Editing a nanobody against S-adenosylmethionine decarboxylase

The starting design was a 113-residue nanobody modelled on a mostly helical surface of the S-adenosylmethionine decarboxylase proenzyme from Alphaproteobacteria. All structures were computed, and effects came from comparing those modelled interfaces rather than from measurement. Residues are numbered sequentially along each chain, without an antibody numbering scheme.

Target sequence: MNFLNKKNIIQNIEEYDLKDFKKNDYWGMHLIVDMENCKKRLIQDKDNIYNFSKNLVATIEMKPFGEPIIEYFATDNPKAAGFSLIQLIETSNISAHFADNSQSVFLDVFSCKSFIPKKVVEVAKNYFMPKKTTSKIILRGVE

Starting nanobody: QVQLVESGGGLVQPGRSLRLSCAASGYNIEFLVMAWYRQAPGKQRELVASISSDDKTKYADSVKGRFTISRDNGKNTVYLQMNSLKPEDTAVYYCNVLYDRYWGQGTQVTVSS

Backbone model:
């Protein structure tokens, strides 16, 4: 545990007690979710990504600010090619990139209002069907 | 791959009850917000009821006190219990994940003498 002993980095989201978020007066909670071996058809389906964004916001009890922005970038970097998602929420934002060639999803949920990280992970699994998921929490705005 | 199949509709007299079912496959509904919608002829589809992953429910004003949404996560199924049916409840009823754009065929409910 030598490089991740910092109080504000939580490697096991199941062990984090949300009461500590409020007690320590952090400004925000940042959940990082990485997904591997997702179904390519699902990460390349713009309507599936749209539905994911809307349901996720509802499931974590956030209020969306506007419609999700979903754009496909064809770049000179085949490693990066895929959709990107930005969904503003009234308490900050949700963002993700969907990498076609590696069949990966890189998801960020950042909010000044606490949320249940397991709900985020399980919604994402339903929509993209990964074989492996990793996540961590970064607590922001120390003191 | 992912399917939601509605059933339980039919023709009934005013004041009677029906129970609609929505069987899901390909989704694990446990962590999703699930909903029932309806669409009457010539009208827009409207949200009737929703149920959160924590079983918190919301209802349209027109059905409060008469309709109850529930889920059985073990059967991966959502229900709509419709009591005291009125002719105004006549519609095709659709189950969906809240805000999803993919729609099944629905199940017809007709309330008529």
């Amino acid at each position: 545990m030598n490089f991740l002993n910092k109080k504000n980095i939580i490697q096991n989201i199941e062990e984090y007690d949300l009461k500590d978020f409020k007690k320590n007066d952090y400004w925000g909670m940042h959940l990082i979710v990485d997904m591997e071996n997702c179904k390519k058809r699902l990460i390349q389906d713009k309507d599936n990504i749209y539905n994911f964004s809307k349901n996720l916001v509802a499931t974590i009890e956030m209020k969306p600010f506007g419609e999700p922005i979903i754009e496909y970038f064809a770049t000179d970097n085949p490693k990066a090619a895929g959709f990107s998602l930005i969904q503003l929420i009234e308490t900050s934002n949700i963002s993700a990139h969907f990498a076609d060639n590696s069949q990966s999803v890189f998801l960020d949920v950042f909010s000044c209002k606490s949320f249940i990280p397991k709900k985020v992970v399980e919604v994402a699994k339903n929509y993209f069907m990964p074989k492996k998921t990793t996540s961590k929490i970064i607590l922001r705005g120390v003191e | 791959q992912v399917q939601l199949v509605e059933s339980g509709g039919g023709l009934v007299q005013p004041g009677r009850s029906l129970r609609l079912s929505c069987a899901a496959s390909g989704y694990n509904i446990e962590f999703l917000v699930m909903a029932w919608y309806r669409q009457a002829p010539g009208k827009q589809r409207e949200l009737v009821a929703s149920i959160s992953s924590d079983d918190k429910t919301k209802y349209a004003d027109s059905v409060k006190g008469r309709f109850t949404i529930s889920r059985d996560n073990g059967k991966n199924t959502v229900y709509l219990q419709m009591n005291s049916l009125k002719p105004e409840d006549t519609a095709v009823y659709y189950c969906n994940v809240l805000y999803d754009r993919y729609w099944g065929q629905g199940t017809q409910v007709t309330v008529s003498s």

All three binding loops met the target. CDR1 lay against the target helix running from K118 to Y127 and also reached A58 and T59. CDR2 formed salt bridges with target K119 and E61, while CDR3 followed the target helix from D47 to N55.

The first candidate combined Y27W/F31S/Y99N/R101S. Binder Y27 had grazed target N126 and Y127, F31 had rested on K118 and E122, Y99 had lain against K54, and R101 had bonded to D47, Y50 and N51. The predicted effect was negative, and the nanobody could not be placed reliably. Losing two rings and a salt bridge may have been responsible, though no single edit could be blamed.

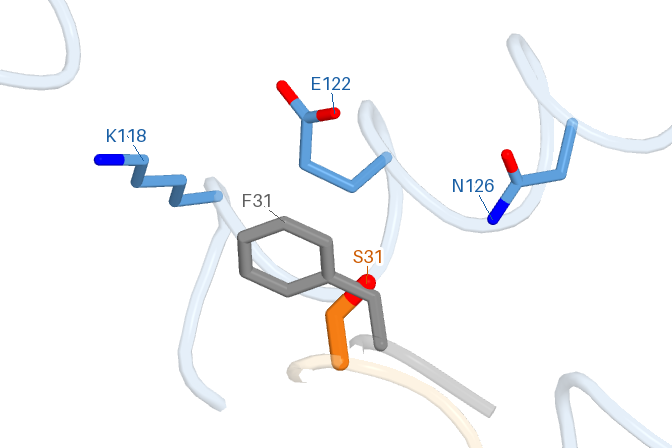
Binder edit F31S is shown with the old side chain in gray, the new one in orange, and target K118, E122 and N126 in blue. Dashes in these pictures mark polar contacts in a single prediction; the text counts only contacts that most of the models share.

N28E, also made on the starting design, replaced a binder residue whose backbone hydrogen-bonded to target N126. It was predicted to be harmful and gave no dependable binding geometry. Glutamate could in principle keep a backbone bond, so that contact alone did not explain the result.

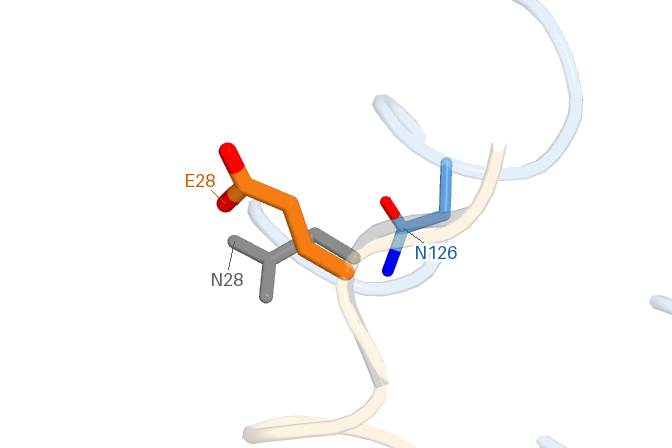
Binder edit N28E is shown beside target N126.

In F31H/V33I/D54G/K56R, the edits replaced binder F31, which lay on target K118 and E122, V33, which covered A58 and T59, and D54 and K56, which paired with K119 and E61 respectively. The predicted effect was strongly negative. No clear arrangement emerged, plausibly because glycine removed a salt bridge while the CDR1 packing was also being altered.

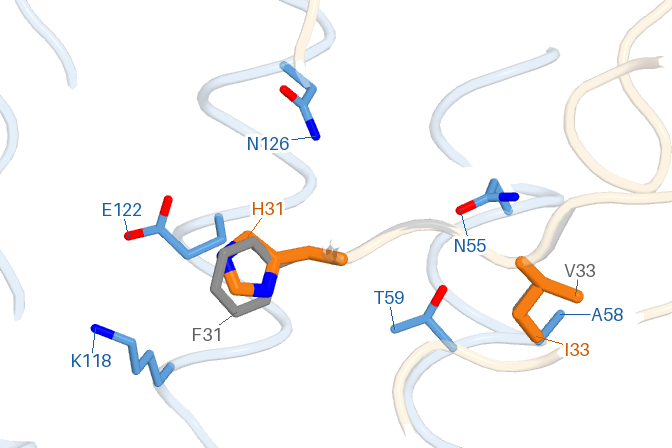
Binder edits F31H/V33I are laid onto the earlier design's pose, near target A58, T59, K118 and E122.

K56S shortened the binder lysine that formed a salt bridge with target E61. This was predicted to be harmful, and the nanobody's placement became uncertain. Binder D54 also lay close to E61, so the lysine may have both attracted the target and offset the repulsion between two acids.

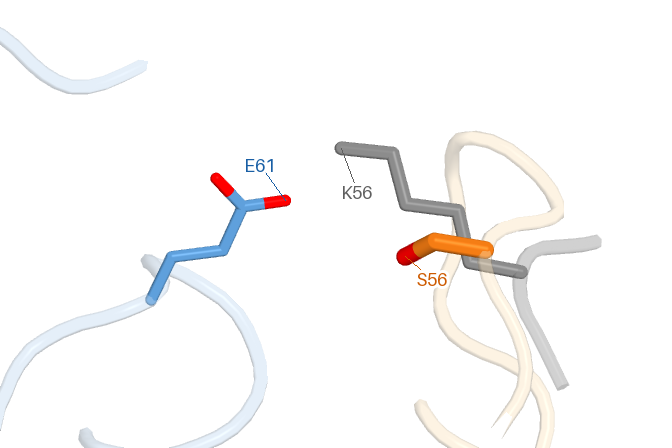
Binder edit K56S is shown with target E61.

Y27W on its own enlarged the binder ring that brushed target N126 and Y127. It was predicted to be harmless but no better, so the starting design was kept. The tryptophan lay against both residues and hydrogen-bonded to the N126 backbone, and binder F31 now reached target K119. Added contacts evidently did not guarantee a predicted gain.

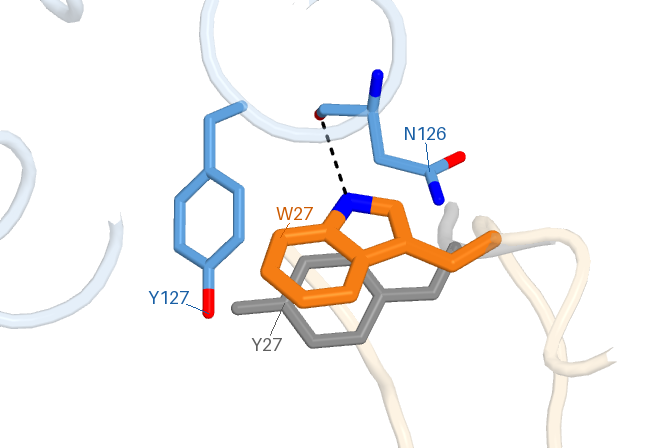
Binder edit Y27W is shown next to target N126 and Y127.

The next candidate, S53R, changed a binder serine that hydrogen-bonded to target K119. Its predicted effect was sharply negative, with no trustworthy model of the complex. A long, positive side chain probably suited this spot beside a lysine poorly in both size and charge.

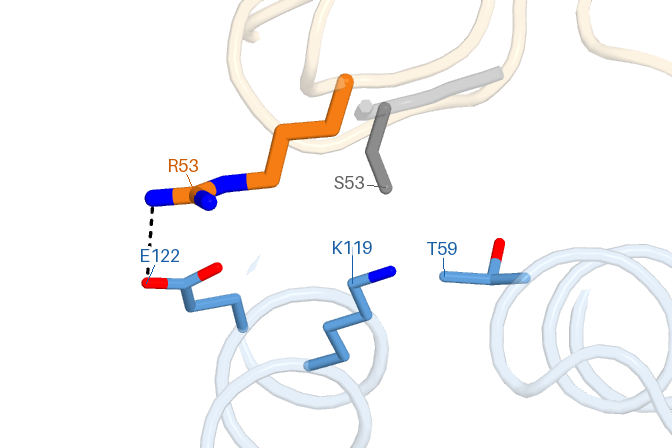
Binder edit S53R is shown among target T59, K119 and E122.

F31R put arginine in place of the binder ring resting on target K118 and E122. The edit was predicted to be very harmful, and the contacts could not be established. Although arginine might have paired with E122, the result suggested that this patch preferred a broad ring against the hydrocarbon stems of its charged side chains.

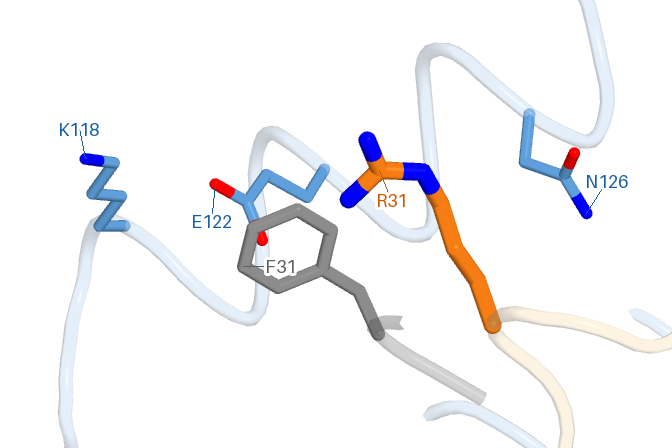
Binder edit F31R is shown with target K118, E122 and N126.

Y27W/F31W/S52T/Y99G touched all three loops. Binder Y27 had skimmed target N126 and Y127, F31 had covered K118 and E122, S52 had lacked a steady partner, and Y99 had leaned on K54. The predicted effect was positive, and this became the best design so far.

Binder W27 made the same contacts as when introduced alone, and W31 spread across target K118, K119 and E122. T52 still had no regular contact, and G99 only brushed the target. Binder K56 gained packing against target E61, D100 moved its hydrogen bond from Y127 to N51, and V97 eased away from N55. Since Y27W alone had been neutral, the gain probably required at least one of the other edits, but their shares could not be separated.

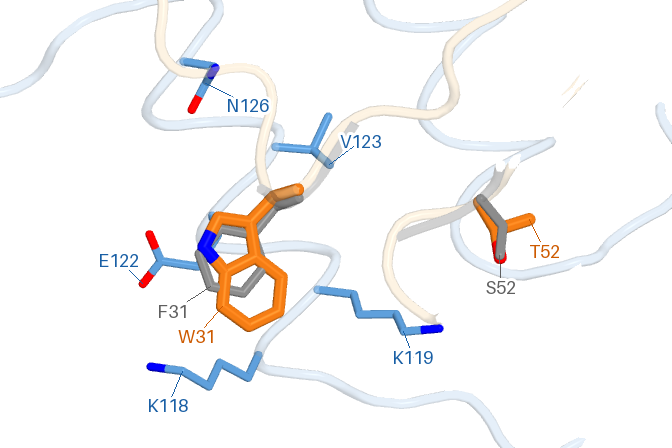
Binder edits F31W/S52T are shown with target K118, K119, E122, V123 and N126.

On this new background, K56R exchanged the binder lysine paired with target E61 for another positive residue. It was predicted to be harmful. Arginine kept both the salt bridge and the packing, so the contacts offered no explanation.

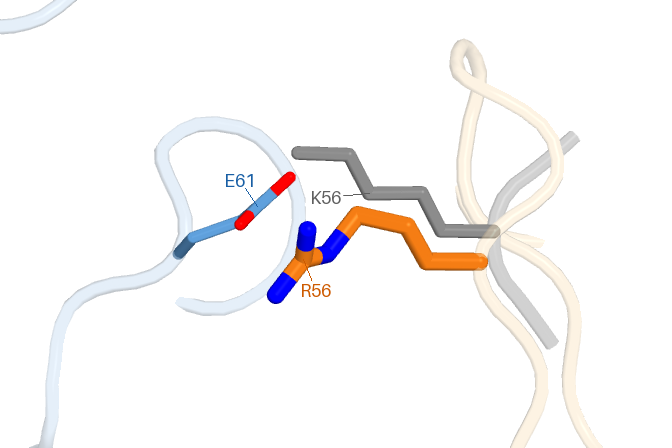
Binder edit K56R is shown beside target E61.

L32F enlarged a binder leucine seated against target V123 and N126. The predicted effect was heavily negative, and the nanobody had no well-defined position. A rigid ring was probably too bulky for the space that leucine filled.

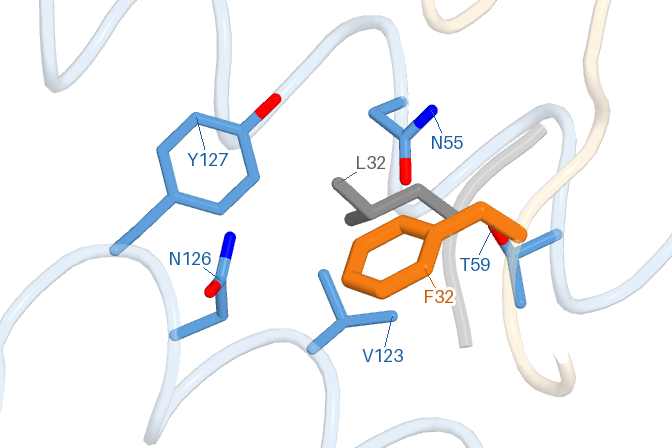
Binder edit L32F is shown among target N55, T59, V123, N126 and Y127.

W27Y/W31F/K56R/G99F replaced the binder tryptophans lying along target K118 to Y127, the lysine paired with E61, and the glycine near Y50, N51 and K54. Together these edits were predicted to be very harmful. Binder Y27 only grazed target N126, while F31 kept the tryptophan's partners, R56 kept the salt bridge without the packing, and F99 met K54. The interface resembled the starting one again, and K56R, unfavorable by itself, probably added to the cost.

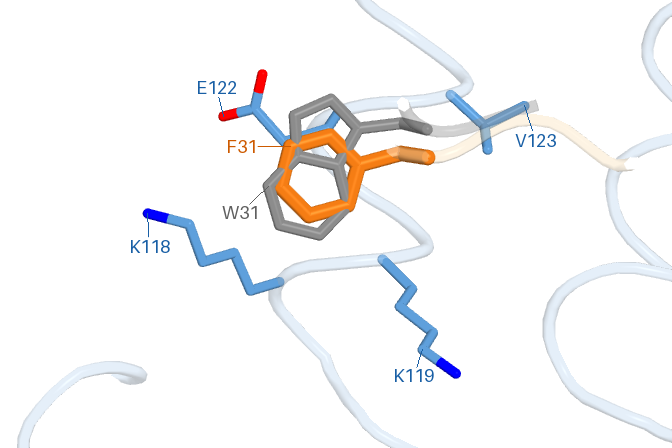
Binder edit W31F is shown with target K118, K119, E122 and V123.

Another candidate carried W27F/N28T/V33M/Y102L. Binder W27 and N28 had hydrogen-bonded to target N126, V33 had met N55, A58 and T59, and Y102 had bonded to D47. A large negative effect was predicted, with no reliable fit to inspect. Phenylalanine and leucine cannot make side-chain hydrogen bonds, and methionine may have crowded the valine's site, but the causes remained entangled.

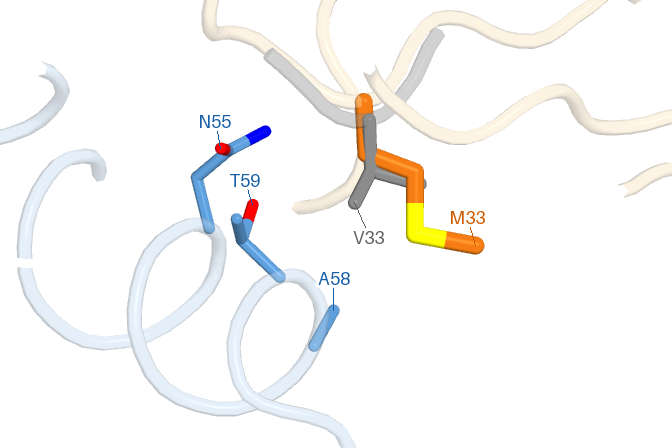
Binder edit V33M is shown near target N55, A58 and T59.

W31Y/L32I/V97Q/Y102F altered binder W31 on target K118, K119 and E122, L32 on V123 and N126, V97 at the edge of N55 and Y127, and Y102 on D47. The set was predicted to be highly harmful and left the binding geometry unresolved. Most of these edits were conservative, yet a change of branching, a lost hydroxyl or a newly polar side chain could each have disturbed a close fit.

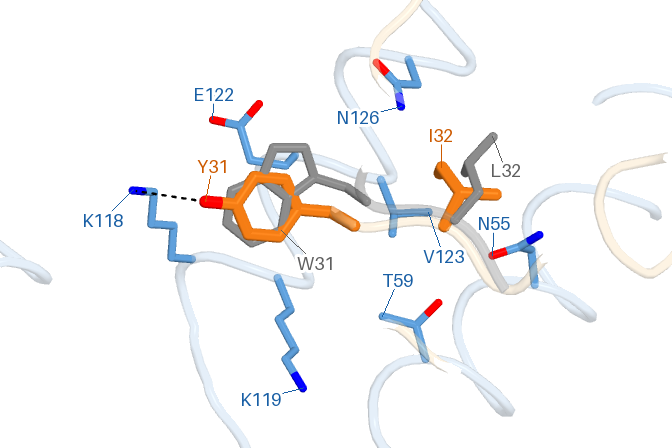
Binder edits W31Y/L32I are shown with target K118, K119, E122, V123 and N126.

R101N replaced the binder arginine that formed a salt bridge with target D47 and lay against Y50. The predicted effect was negative. Asparagine hydrogen-bonded to target N51 instead, and binder W27 lost its bond to the N126 backbone. A short, neutral side chain apparently could not stand in for arginine's charge and reach.

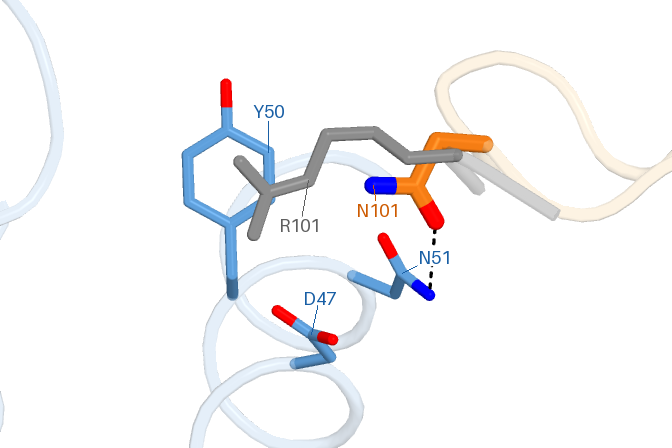
Binder edit R101N is shown beside target D47, Y50 and N51.

L98Y changed a binder residue that had engaged the target through a backbone hydrogen bond to N55. It was predicted to be helpful and was carried into the best design so far. Tyrosine preserved that bond and added packing against target A58, while the hydrogen bond from binder D100 returned from target N51 to Y127. The ring probably covered surface that leucine had left unused.

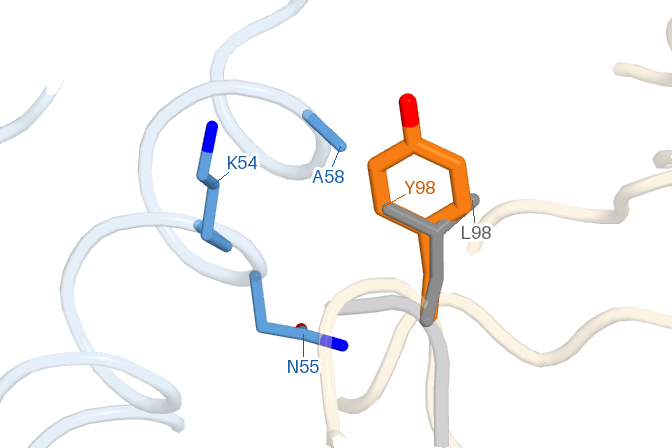
Binder edit L98Y is shown with target K54, N55 and A58.

D54E/K56R/G99H/D100M was built on that design. Binder D54 and K56 had paired with target K119 and E61, G99 had sat lightly near K54, and D100 had touched N51 and bonded to Y127. The predicted effect was strongly negative, and no convincing complex emerged. Methionine could not reproduce aspartate's hydrogen bond, and K56R had already been unfavorable, although the other edits may also have contributed.

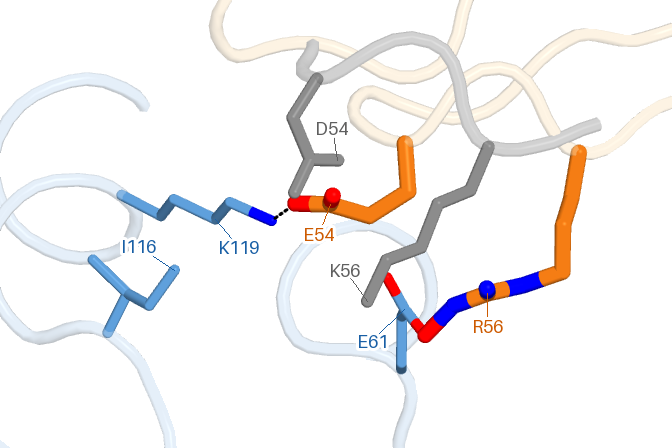
Binder edits D54E/K56R are shown near target E61, I116 and K119.

The best design overall was therefore the L98Y candidate, which differed from the start by Y27W/F31W/S52T/L98Y/Y99G. The combined predicted effect was strongly positive, and its interface was modelled with confidence.

Final nanobody: QVQLVESGGGLVQPGRSLRLSCAASGWNIEWLVMAWYRQAPGKQRELVASITSDDKTKYADSVKGRFTISRDNGKNTVYLQMNSLKPEDTAVYYCNVYGDRYWGQGTQVTVSS

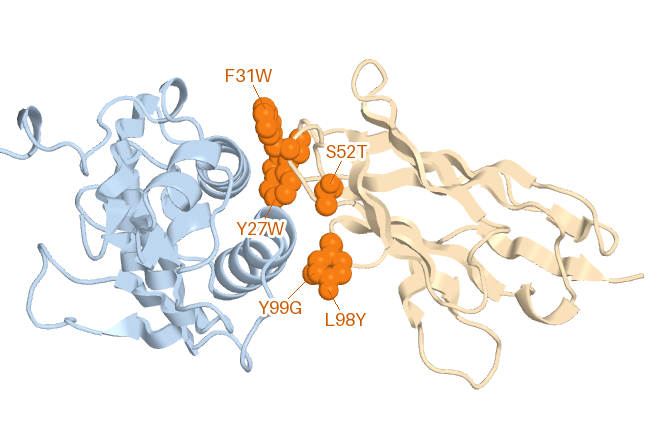
The final complex is shown with the target in pale blue, the binder in pale orange, and side chains that differ from the start as orange spheres.

Against this target, the predictions favored a binder with aromatic and aliphatic packing supported by matched charges. Binder W31 covered target K118, K119 and E122, Y98 covered A58, and W27 lay on N126 and Y127, though only Y98 was shown to help as a single edit. Beside them, the preferred aliphatic residues were binder L32 against target V123 and V33 against A58 and T59. The favored polar pairs were binder D54 with target K119, K56 with E61, R101 with D47, and D100 with Y127, along with backbone bonds from N28 to N126 and from V33 and Y98 to N55. Glycine sufficed at binder position 99.

The predictions argued against arginine at binder positions 31 and 53, glutamate at 28, phenylalanine at 32, and giving up the positive charge at 56 or 101. At position 56 charge alone was not enough, since lysine was preferred even to arginine.